# Reworking an antibody Fv against a zinc-finger protein

The target was a zinc-finger domain-containing protein from Hyphomicrobiales, or possibly one domain of it. The antibody's site consisted mostly of strands and loops, mixing aromatic, aliphatic and charged side chains. All structures and binding effects described here, however plausible, were computed and not measured.

Target sequence: MADKAILHVHNHDGLPRIEVGAHSFMCIGAKPPFDHPHVFLTFGDEHEKVCPYCSTLFVHNEALGEHGAKPDQSVWSGEDAA

Starting Fv: VH: DVQLQESGPGLVKPSQSLSLTCSVTGYSITSGYLWNWIRQFPGNKLEWMGYIVGGRYQRYNPSLKNRVSITRDTSKNQFFLKLNSVTAEDTARYYCTRYTPEGFYWGQGTLVTVSA VL: DIVMTQSQKFMSTSVGDRVSITCKASQNVYINLAWYQQKPGQSPKLLIYSASERHTGVPDRFTGSGSGTDFTLTINNMKSEDLADYFCQQTEDIPFTFGAGTKLELK

This is the structural model for those sequences.
Amino acid sequence: MADKAILHVHNHDGLPRIEVGAHSFMCIGAKPPFDHPHVFLTFGDEHEKVCPYCSTLFVHNEALGEHGAKPDQSVWSGEDAA
Amino acid sequence: DVQLQESGPGLVKPSQSLSLTCSVTGYSITSGYLWNWIRQFPGNKLEWMGYIVGGRYQRYNPSLKNRVSITRDTSKNQFFLKLNSVTAEDTARYYCTRYTPEGFYWGQGTLVTVSA
Amino acid sequence: DIVMTQSQKFMSTSVGDRVSITCKASQNVYINLAWYQQKPGQSPKLLIYSASERHTGVPDRFTGSGSGTDFTLTINNMKSEDLADYFCQQTEDIPFTFGAGTKLELK
Repeated sequence: MADKAILHVHNHDGLPRIEVGAHSFMCIGAKPPFDHPHVFLTFGDEHEKVCPYCSTLFVHNEALGEHGAKPDQSVWSGEDAA
Repeated sequence: DVQLQESGPGLVKPSQSLSLTCSVTGYSITSGYLWNWIRQFPGNKLEWMGYIVGGRYQRYNPSLKNRVSITRDTSKNQFFLKLNSVTAEDTARYYCTRYTPEGFYWGQGTLVTVSA
Repeated sequence: DIVMTQSQKFMSTSVGDRVSITCKASQNVYINLAWYQQKPGQSPKLLIYSASERHTGVPDRFTGSGSGTDFTLTINNMKSEDLADYFCQQTEDIPFTFGAGTKLELK
């Protein structure tokens, strides 16, 4: 699996809130094959963004770095659901 | 109701810089959308050049990273493309676009010819 | 970079035909694929996003299908106004990349 240039984040576990280090990132919802359309989200000048598909609240935390998320299990590395 | 309009010189000499303006109406460029430049070469090939979002967050096509910069002026609701050290291979129609979850919305495009 | 390949540059067709345009990605893009229509002198117009979702105002004779690496745009009951260039684009990762286009022509 090749590294992606844009951070991809899943919410397979249904967390109410995920922190993201990147200013722009891809939300996939649940893991494949249950994923929603992968949507590019961005914070603009705000610190929070709600995904229009899965309603996950994302909060920008630059300290996590361009490819980081909290919890770090929310980083999607291309795996399918188990 | 959202309109994007490109403007700038249509003719640029080799080794100079290409500078274009995208004027946006009907929506604020401070929103959480991606504000992009995409160009179309003779022969119809399309190339994404980069975007700006937020105050100063930009990402560029790696093939152009050294030559391209995208900036904005929120008081005028405009964003800008600068492409340095142009050659004839940079002759193309340049579009500014807005990315949304439903896809890209395109301006009308402006032709830039690089010729001595 | 994810390479998008439209293997046919030209397709001859007739009004009323069913036309299928293919697009292949060099790696899995899931359903993150868009189709654009471009007529001479115009900017590209979004037809399909998320592989199969029609953009507002697009006639239902346009159908997108596929996932992963193989995608198809189908025009049922081809009309003369559908003569145009068609481009696919992946939106899974940057740089966003486009196919080289397929031009529909009359037989």

Numbering runs sequentially along each chain; antibody residues are marked VH or VL, and unmarked residues are the target's. At the start, both chains met around F40, with VH extending toward H23 and D45, and VL covering H38 and the N-terminal stretch.

## Round 1: VH L34Y

Swapping VH L34 for tyrosine made the modelled interaction much weaker. This CDR-H1 leucine had rested against F40 and T42. The variant could not be placed reliably, but a rigid phenol ring may have been too large for that space.

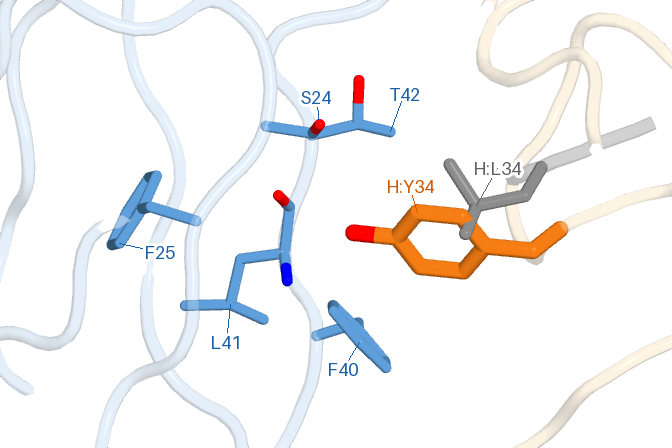
VH L34Y near target F40, L41 and T42, with the old side chain gray, the new one orange and target residues blue. Here and below, any dashes link polar atoms that lie close in one sampled model; some don't hold up in repeat predictions, and the text doesn't count them.

## Round 2: VL Y49E

The framework swap VL Y49E left predicted affinity about the same and was not kept. Neither residue touched the target consistently, which probably explained the tolerance. A hydrogen bond from VL N32 to the H38 side chain disappeared without evident cost.

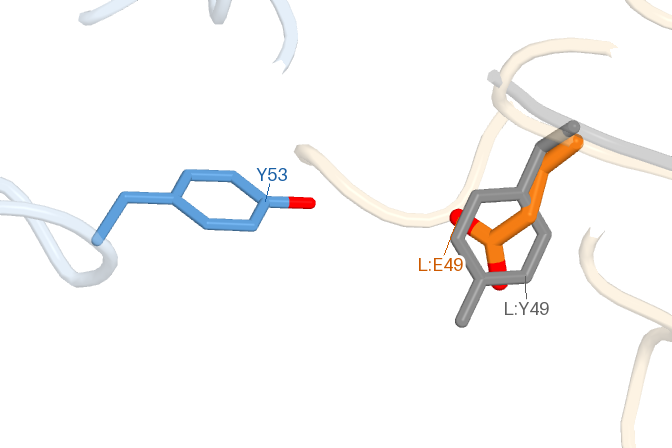
VL Y49E with target Y53.

## Round 3: VH G54P and VL D93K

Together, VH G54P and VL D93K were predicted to be very harmful. The CDR-H2 glycine had only grazed H23, G44 and D45, while the CDR-L3 aspartate had lain against K4 and A5 and hydrogen-bonded to the backbone of A5 and I6. Lysine cannot accept such bonds, and proline restricts a loop. With no dependable pose, either remained a possible cause.

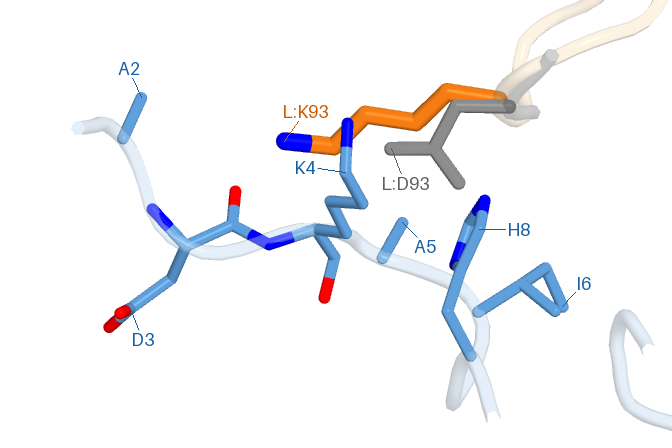
VL D93K beside target K4, A5 and I6, with the variant laid onto the earlier pose.

## Round 4: VH S31T

VH S31T was computed to be neutral and was set aside. Serine and threonine alike merely brushed G44, suggesting room at this edge of CDR-H1. Elsewhere, VH Y51 lost its packing against F40.

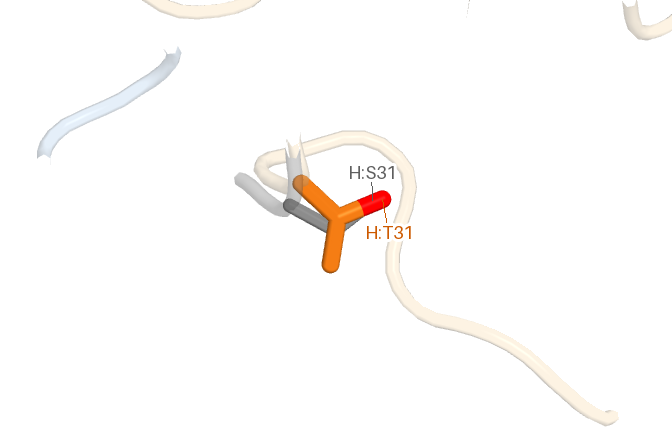
VH S31T, with no target residue near enough to be drawn.

## Round 5: VL Y30N

Predicted affinity was much lower with VL Y30N. The CDR-L1 tyrosine had nestled against P32, H38 and W76. A small amide probably could not cover those rings, though the variant's placement was uncertain.

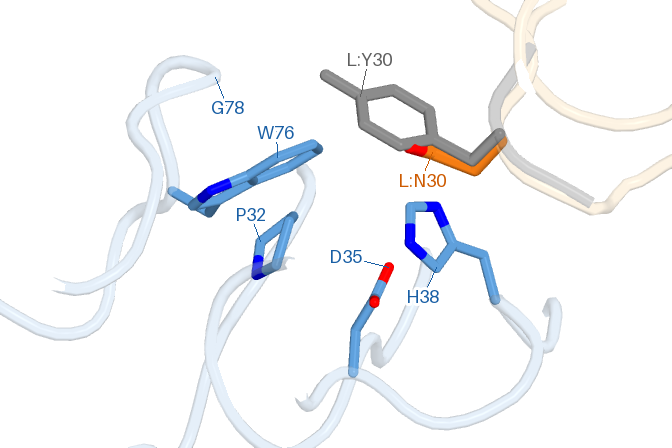
VL Y30N superimposed on the earlier pose, near target P32, H38 and W76.

## Round 6: VH Y57R and VL E92D

Pairing VH Y57R with VL E92D was computed to be highly unfavorable, and no trustworthy pose emerged. The CDR-H2 tyrosine had leaned on H23 and hydrogen-bonded to E62. The CDR-L3 glutamate had formed a salt bridge with K4 and hydrogen bonds to H8 and H38. Losing the ring, shortening the acid's reach, or both could have been responsible.

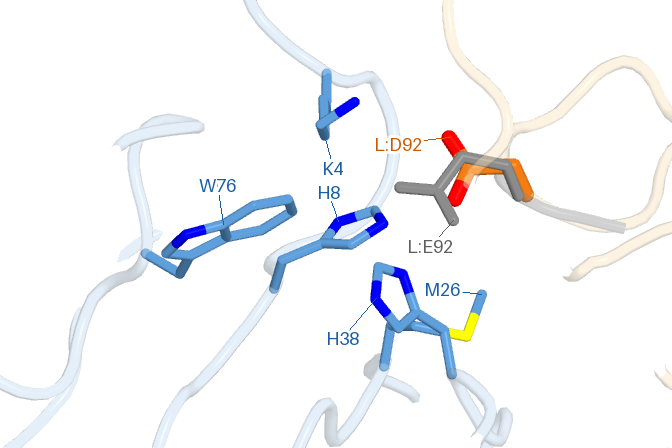
VL E92D overlaid on the earlier pose, with target K4, H8 and H38.

## Round 7: VL Y30V

With VL Y30V, the modelled interaction became far weaker and its geometry unclear. Valine, like asparagine, apparently could not replace the tyrosine against P32, H38 and W76. That suggested a need for a broad ring, beyond simple hydrophobicity.

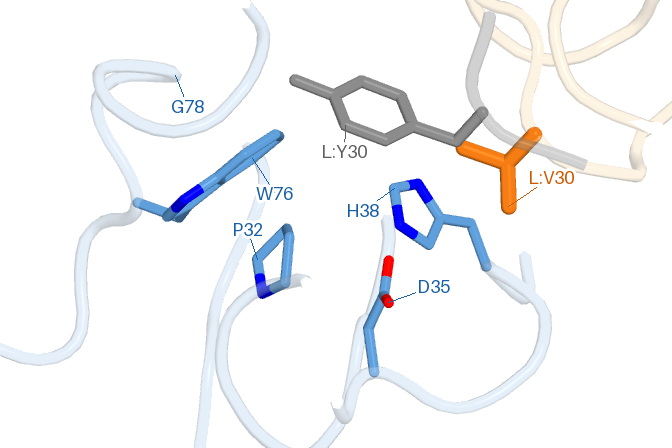
VL Y30V facing target P32, H38 and W76.

## Round 8: VH Y99F

In CDR-H3, VH Y99F was predicted to be harmless but was not adopted. The ring still met F40, while the hydrogen bond to that residue's backbone went with the hydroxyl. The salt bridge from VH R59 to E66 also vanished, so neither polar link seemed essential.

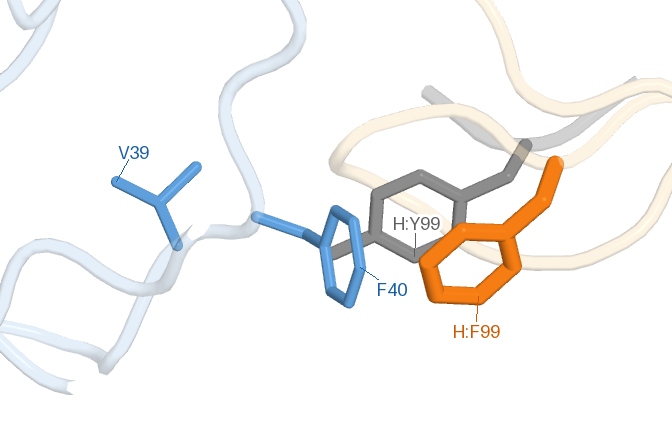
VH Y99F beside target V39 and F40.

## Round 9: VH G55P

Predicted affinity held roughly steady with VH G55P, which was not retained. The glycine's backbone hydrogen bond to D45 gave way to a glancing contact, consistent with proline lacking an amide hydrogen. VH Y51 again lost its packing on F40 without apparent penalty.

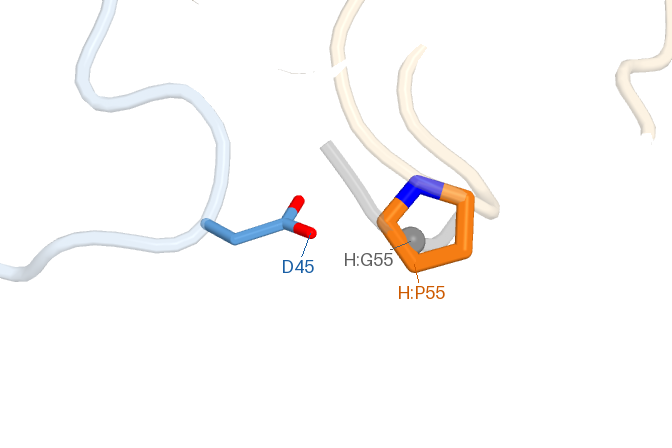
VH G55P next to target D45.

## Round 10: VH L34I and VL D93S

Combining VH L34I and VL D93S sharply lowered predicted affinity and left the pose unresolved. Isoleucine branches nearer the backbone and may have fitted poorly against F40 and T42. Serine may have been too short to reach the backbone of A5 and I6. The two effects could not be separated.

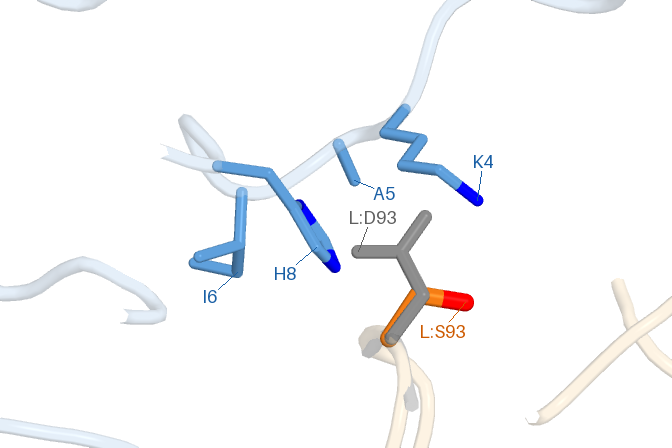
VL D93S placed on the earlier pose, near target K4, A5, I6 and H8.

## Round 11: VH S31R and VH Y51R

VH S31R with VH Y51R was computed to be unfavorable, so the starting Fv remained the running best. The serine had skimmed G44 and the tyrosine had sat against F40, but neither arginine could be located with confidence. Burying a charge beside F40 was one possible cost.

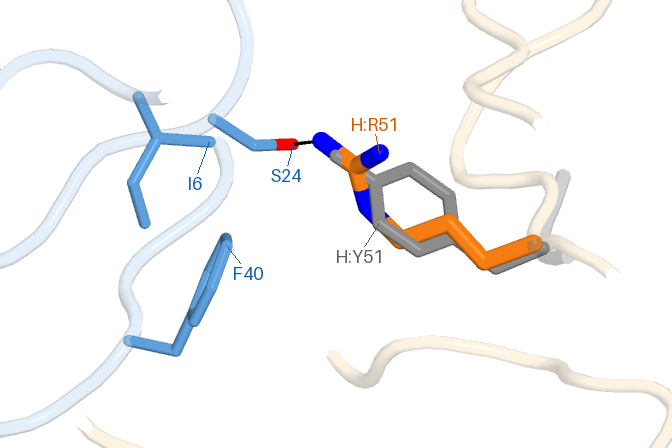
VH Y51R near target I6, S24 and F40.

## Round 12: VH Y33A and VH Y51V

The modelled interaction got stronger with VH Y33A and VH Y51V, and both entered the running best. The alanine, like the tyrosine before it, hardly reached T42, and the valine touched F40 more lightly than its predecessor. These contacts did not explain the gain. Removing bulk may have let the loops settle, but neither swap was tested alone.

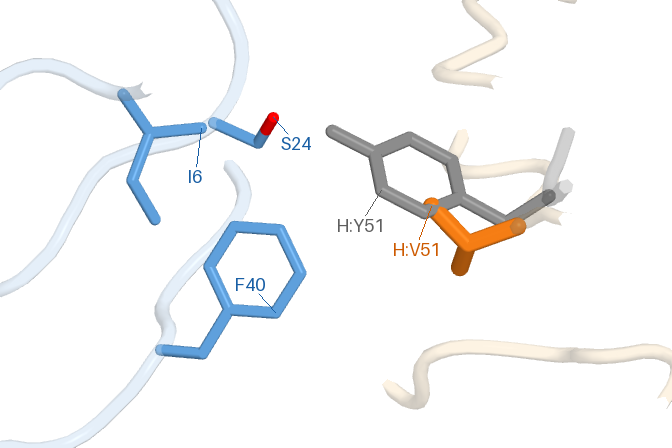
VH Y51V near target I6, S24 and F40.

## Round 13: VH T30K

Adding VH T30K made little difference to predicted affinity, and the threonine stayed. Both residues made only marginal contact with D45, and the lysine formed no salt bridge despite its complementary charge.

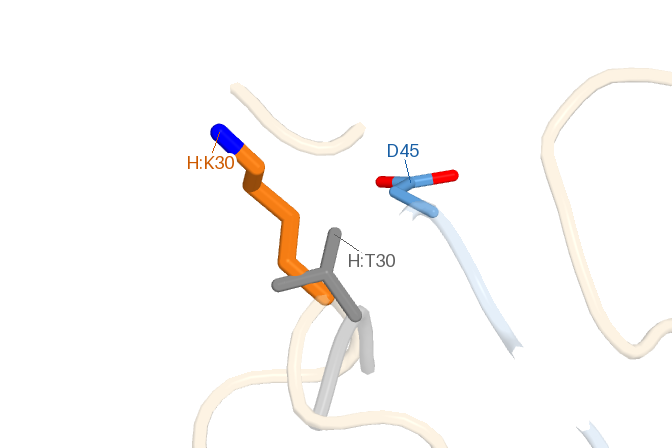
VH T30K with target D45.

## Round 14: VH Y57I

VH Y57I was predicted to be severely harmful, with no convincing placement of the Fv. Isoleucine offered neither a flat ring for H23 nor a hydroxyl for E62, and either loss could have mattered.

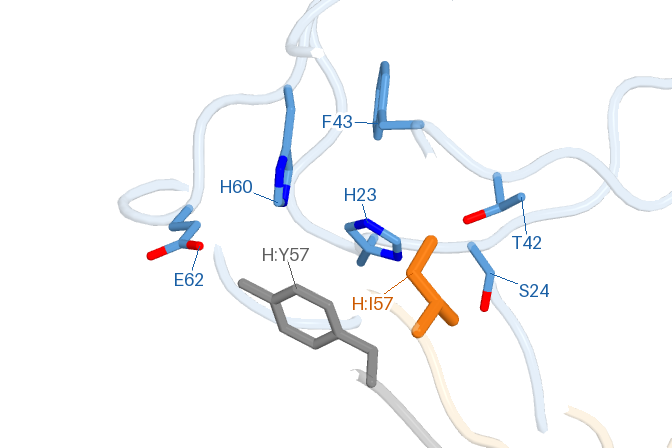
VH Y57I superimposed on the earlier pose, near target H23, S24 and E62.

## Round 15: VH G32Q

Predicted affinity was higher with VH G32Q, which joined the running best. The CDR-H1 glycine had scarcely reached T42 and K49. Glutamine hydrogen-bonded to the backbone of F43 and E48 and packed against F43, E46 and K49, while VH V53 gained a backbone hydrogen bond to H23. A long side chain tipped with both a donor and an acceptor seemed well suited to this accessible backbone.

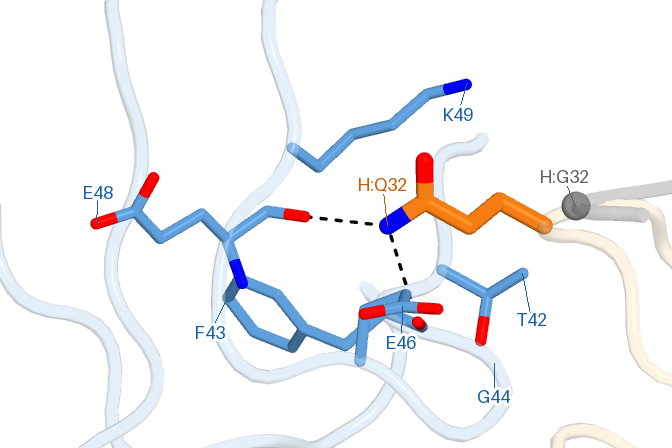
VH G32Q among target F43, E46, E48 and K49.

## Round 16: VH G55D and VH Y57F

VH G55D plus VH Y57F weakened the modelled interaction, and both were dropped. The aspartate lost the glycine's faint contact with D45, perhaps through charge repulsion. The phenylalanine lay against H23 and S24 but could not hydrogen-bond to E62. VH Q32 also lost its packing on E46, and VH V53 its bond to H23 and packing on S24. Neither swap could be blamed individually.

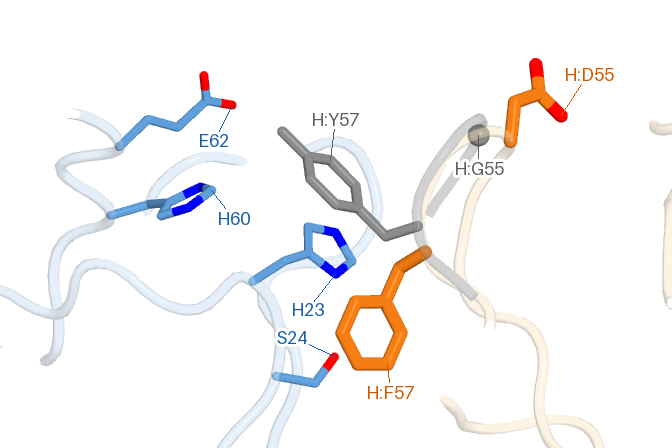
VH Y57F and VH G55D, with target H23, S24, H60 and E62.

## Round 17: VH G54R

VH G54R was computed to be strongly unfavorable, leaving the running best unchanged. The glycine's slight contacts with H23, G44 and D45 did not explain this, and the variant had no reliable pose. The loop may have needed glycine's small size or backbone freedom, which would also fit the proline variant in round 3.

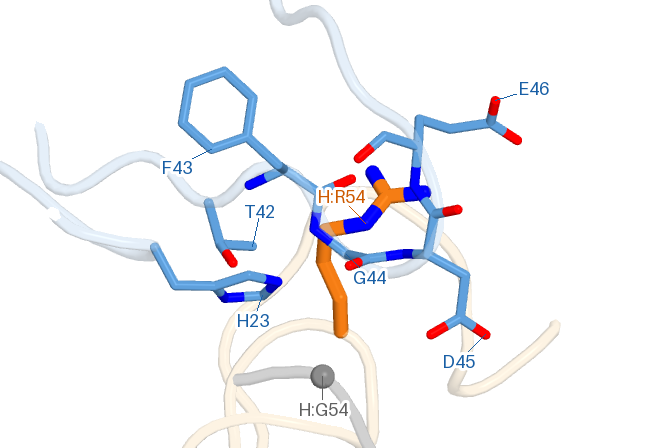
VH G54R overlaid on the earlier pose, beside target H23, G44 and D45.

## What this target wants from a binder

The overall best design came from round 15 and carried VH G32Q, VH Y33A and VH Y51V. Its predicted affinity was much higher than the starting Fv's, although confidence in its modelled interface was only moderate.

Final Fv: VH: DVQLQESGPGLVKPSQSLSLTCSVTGYSITSQALWNWIRQFPGNKLEWMGVIVGGRYQRYNPSLKNRVSITRDTSKNQFFLKLNSVTAEDTARYYCTRYTPEGFYWGQGTLVTVSA VL: DIVMTQSQKFMSTSVGDRVSITCKASQNVYINLAWYQQKPGQSPKLLIYSASERHTGVPDRFTGSGSGTDFTLTINNMKSEDLADYFCQQTEDIPFTFGAGTKLELK

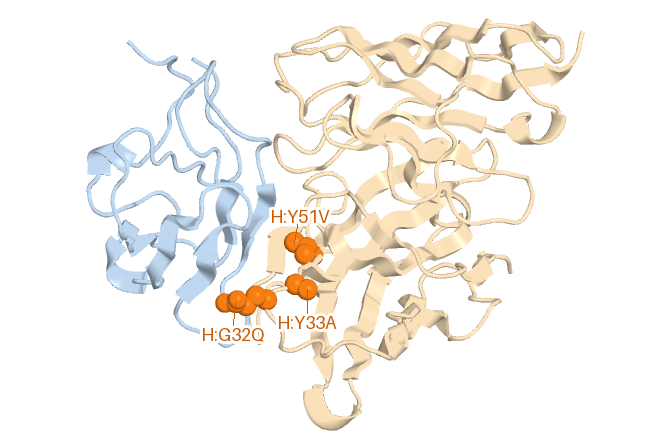
The whole final complex, with the target pale blue, the binder pale orange and side chains that differ from the start as orange spheres.

The predictions favored a hydrophobic center around F40, with leucine at VH 34, tyrosine or phenylalanine at VH 99, and the unvaried VL F96. Alanine at VH 33 and valine at VH 51 were preferred as a pair over tyrosines. On the flanks, the models favored tyrosine at VL 30 against P32, H38 and W76, and at VH 57 against H23 and E62.

For polar contacts, they favored glutamine at VH 32, reaching the backbone of F43 and E48. They also supported keeping VL E92 toward H8 and H38, and VL D93 toward the N-terminal backbone, although those acids were changed only in paired swaps.

The predictions argued against replacing glycine at VH 54, putting tyrosine at VH 34, or removing the rings at VL 30 and VH 57. More tentatively, they disfavored arginine beside F40 and an acid beside D45.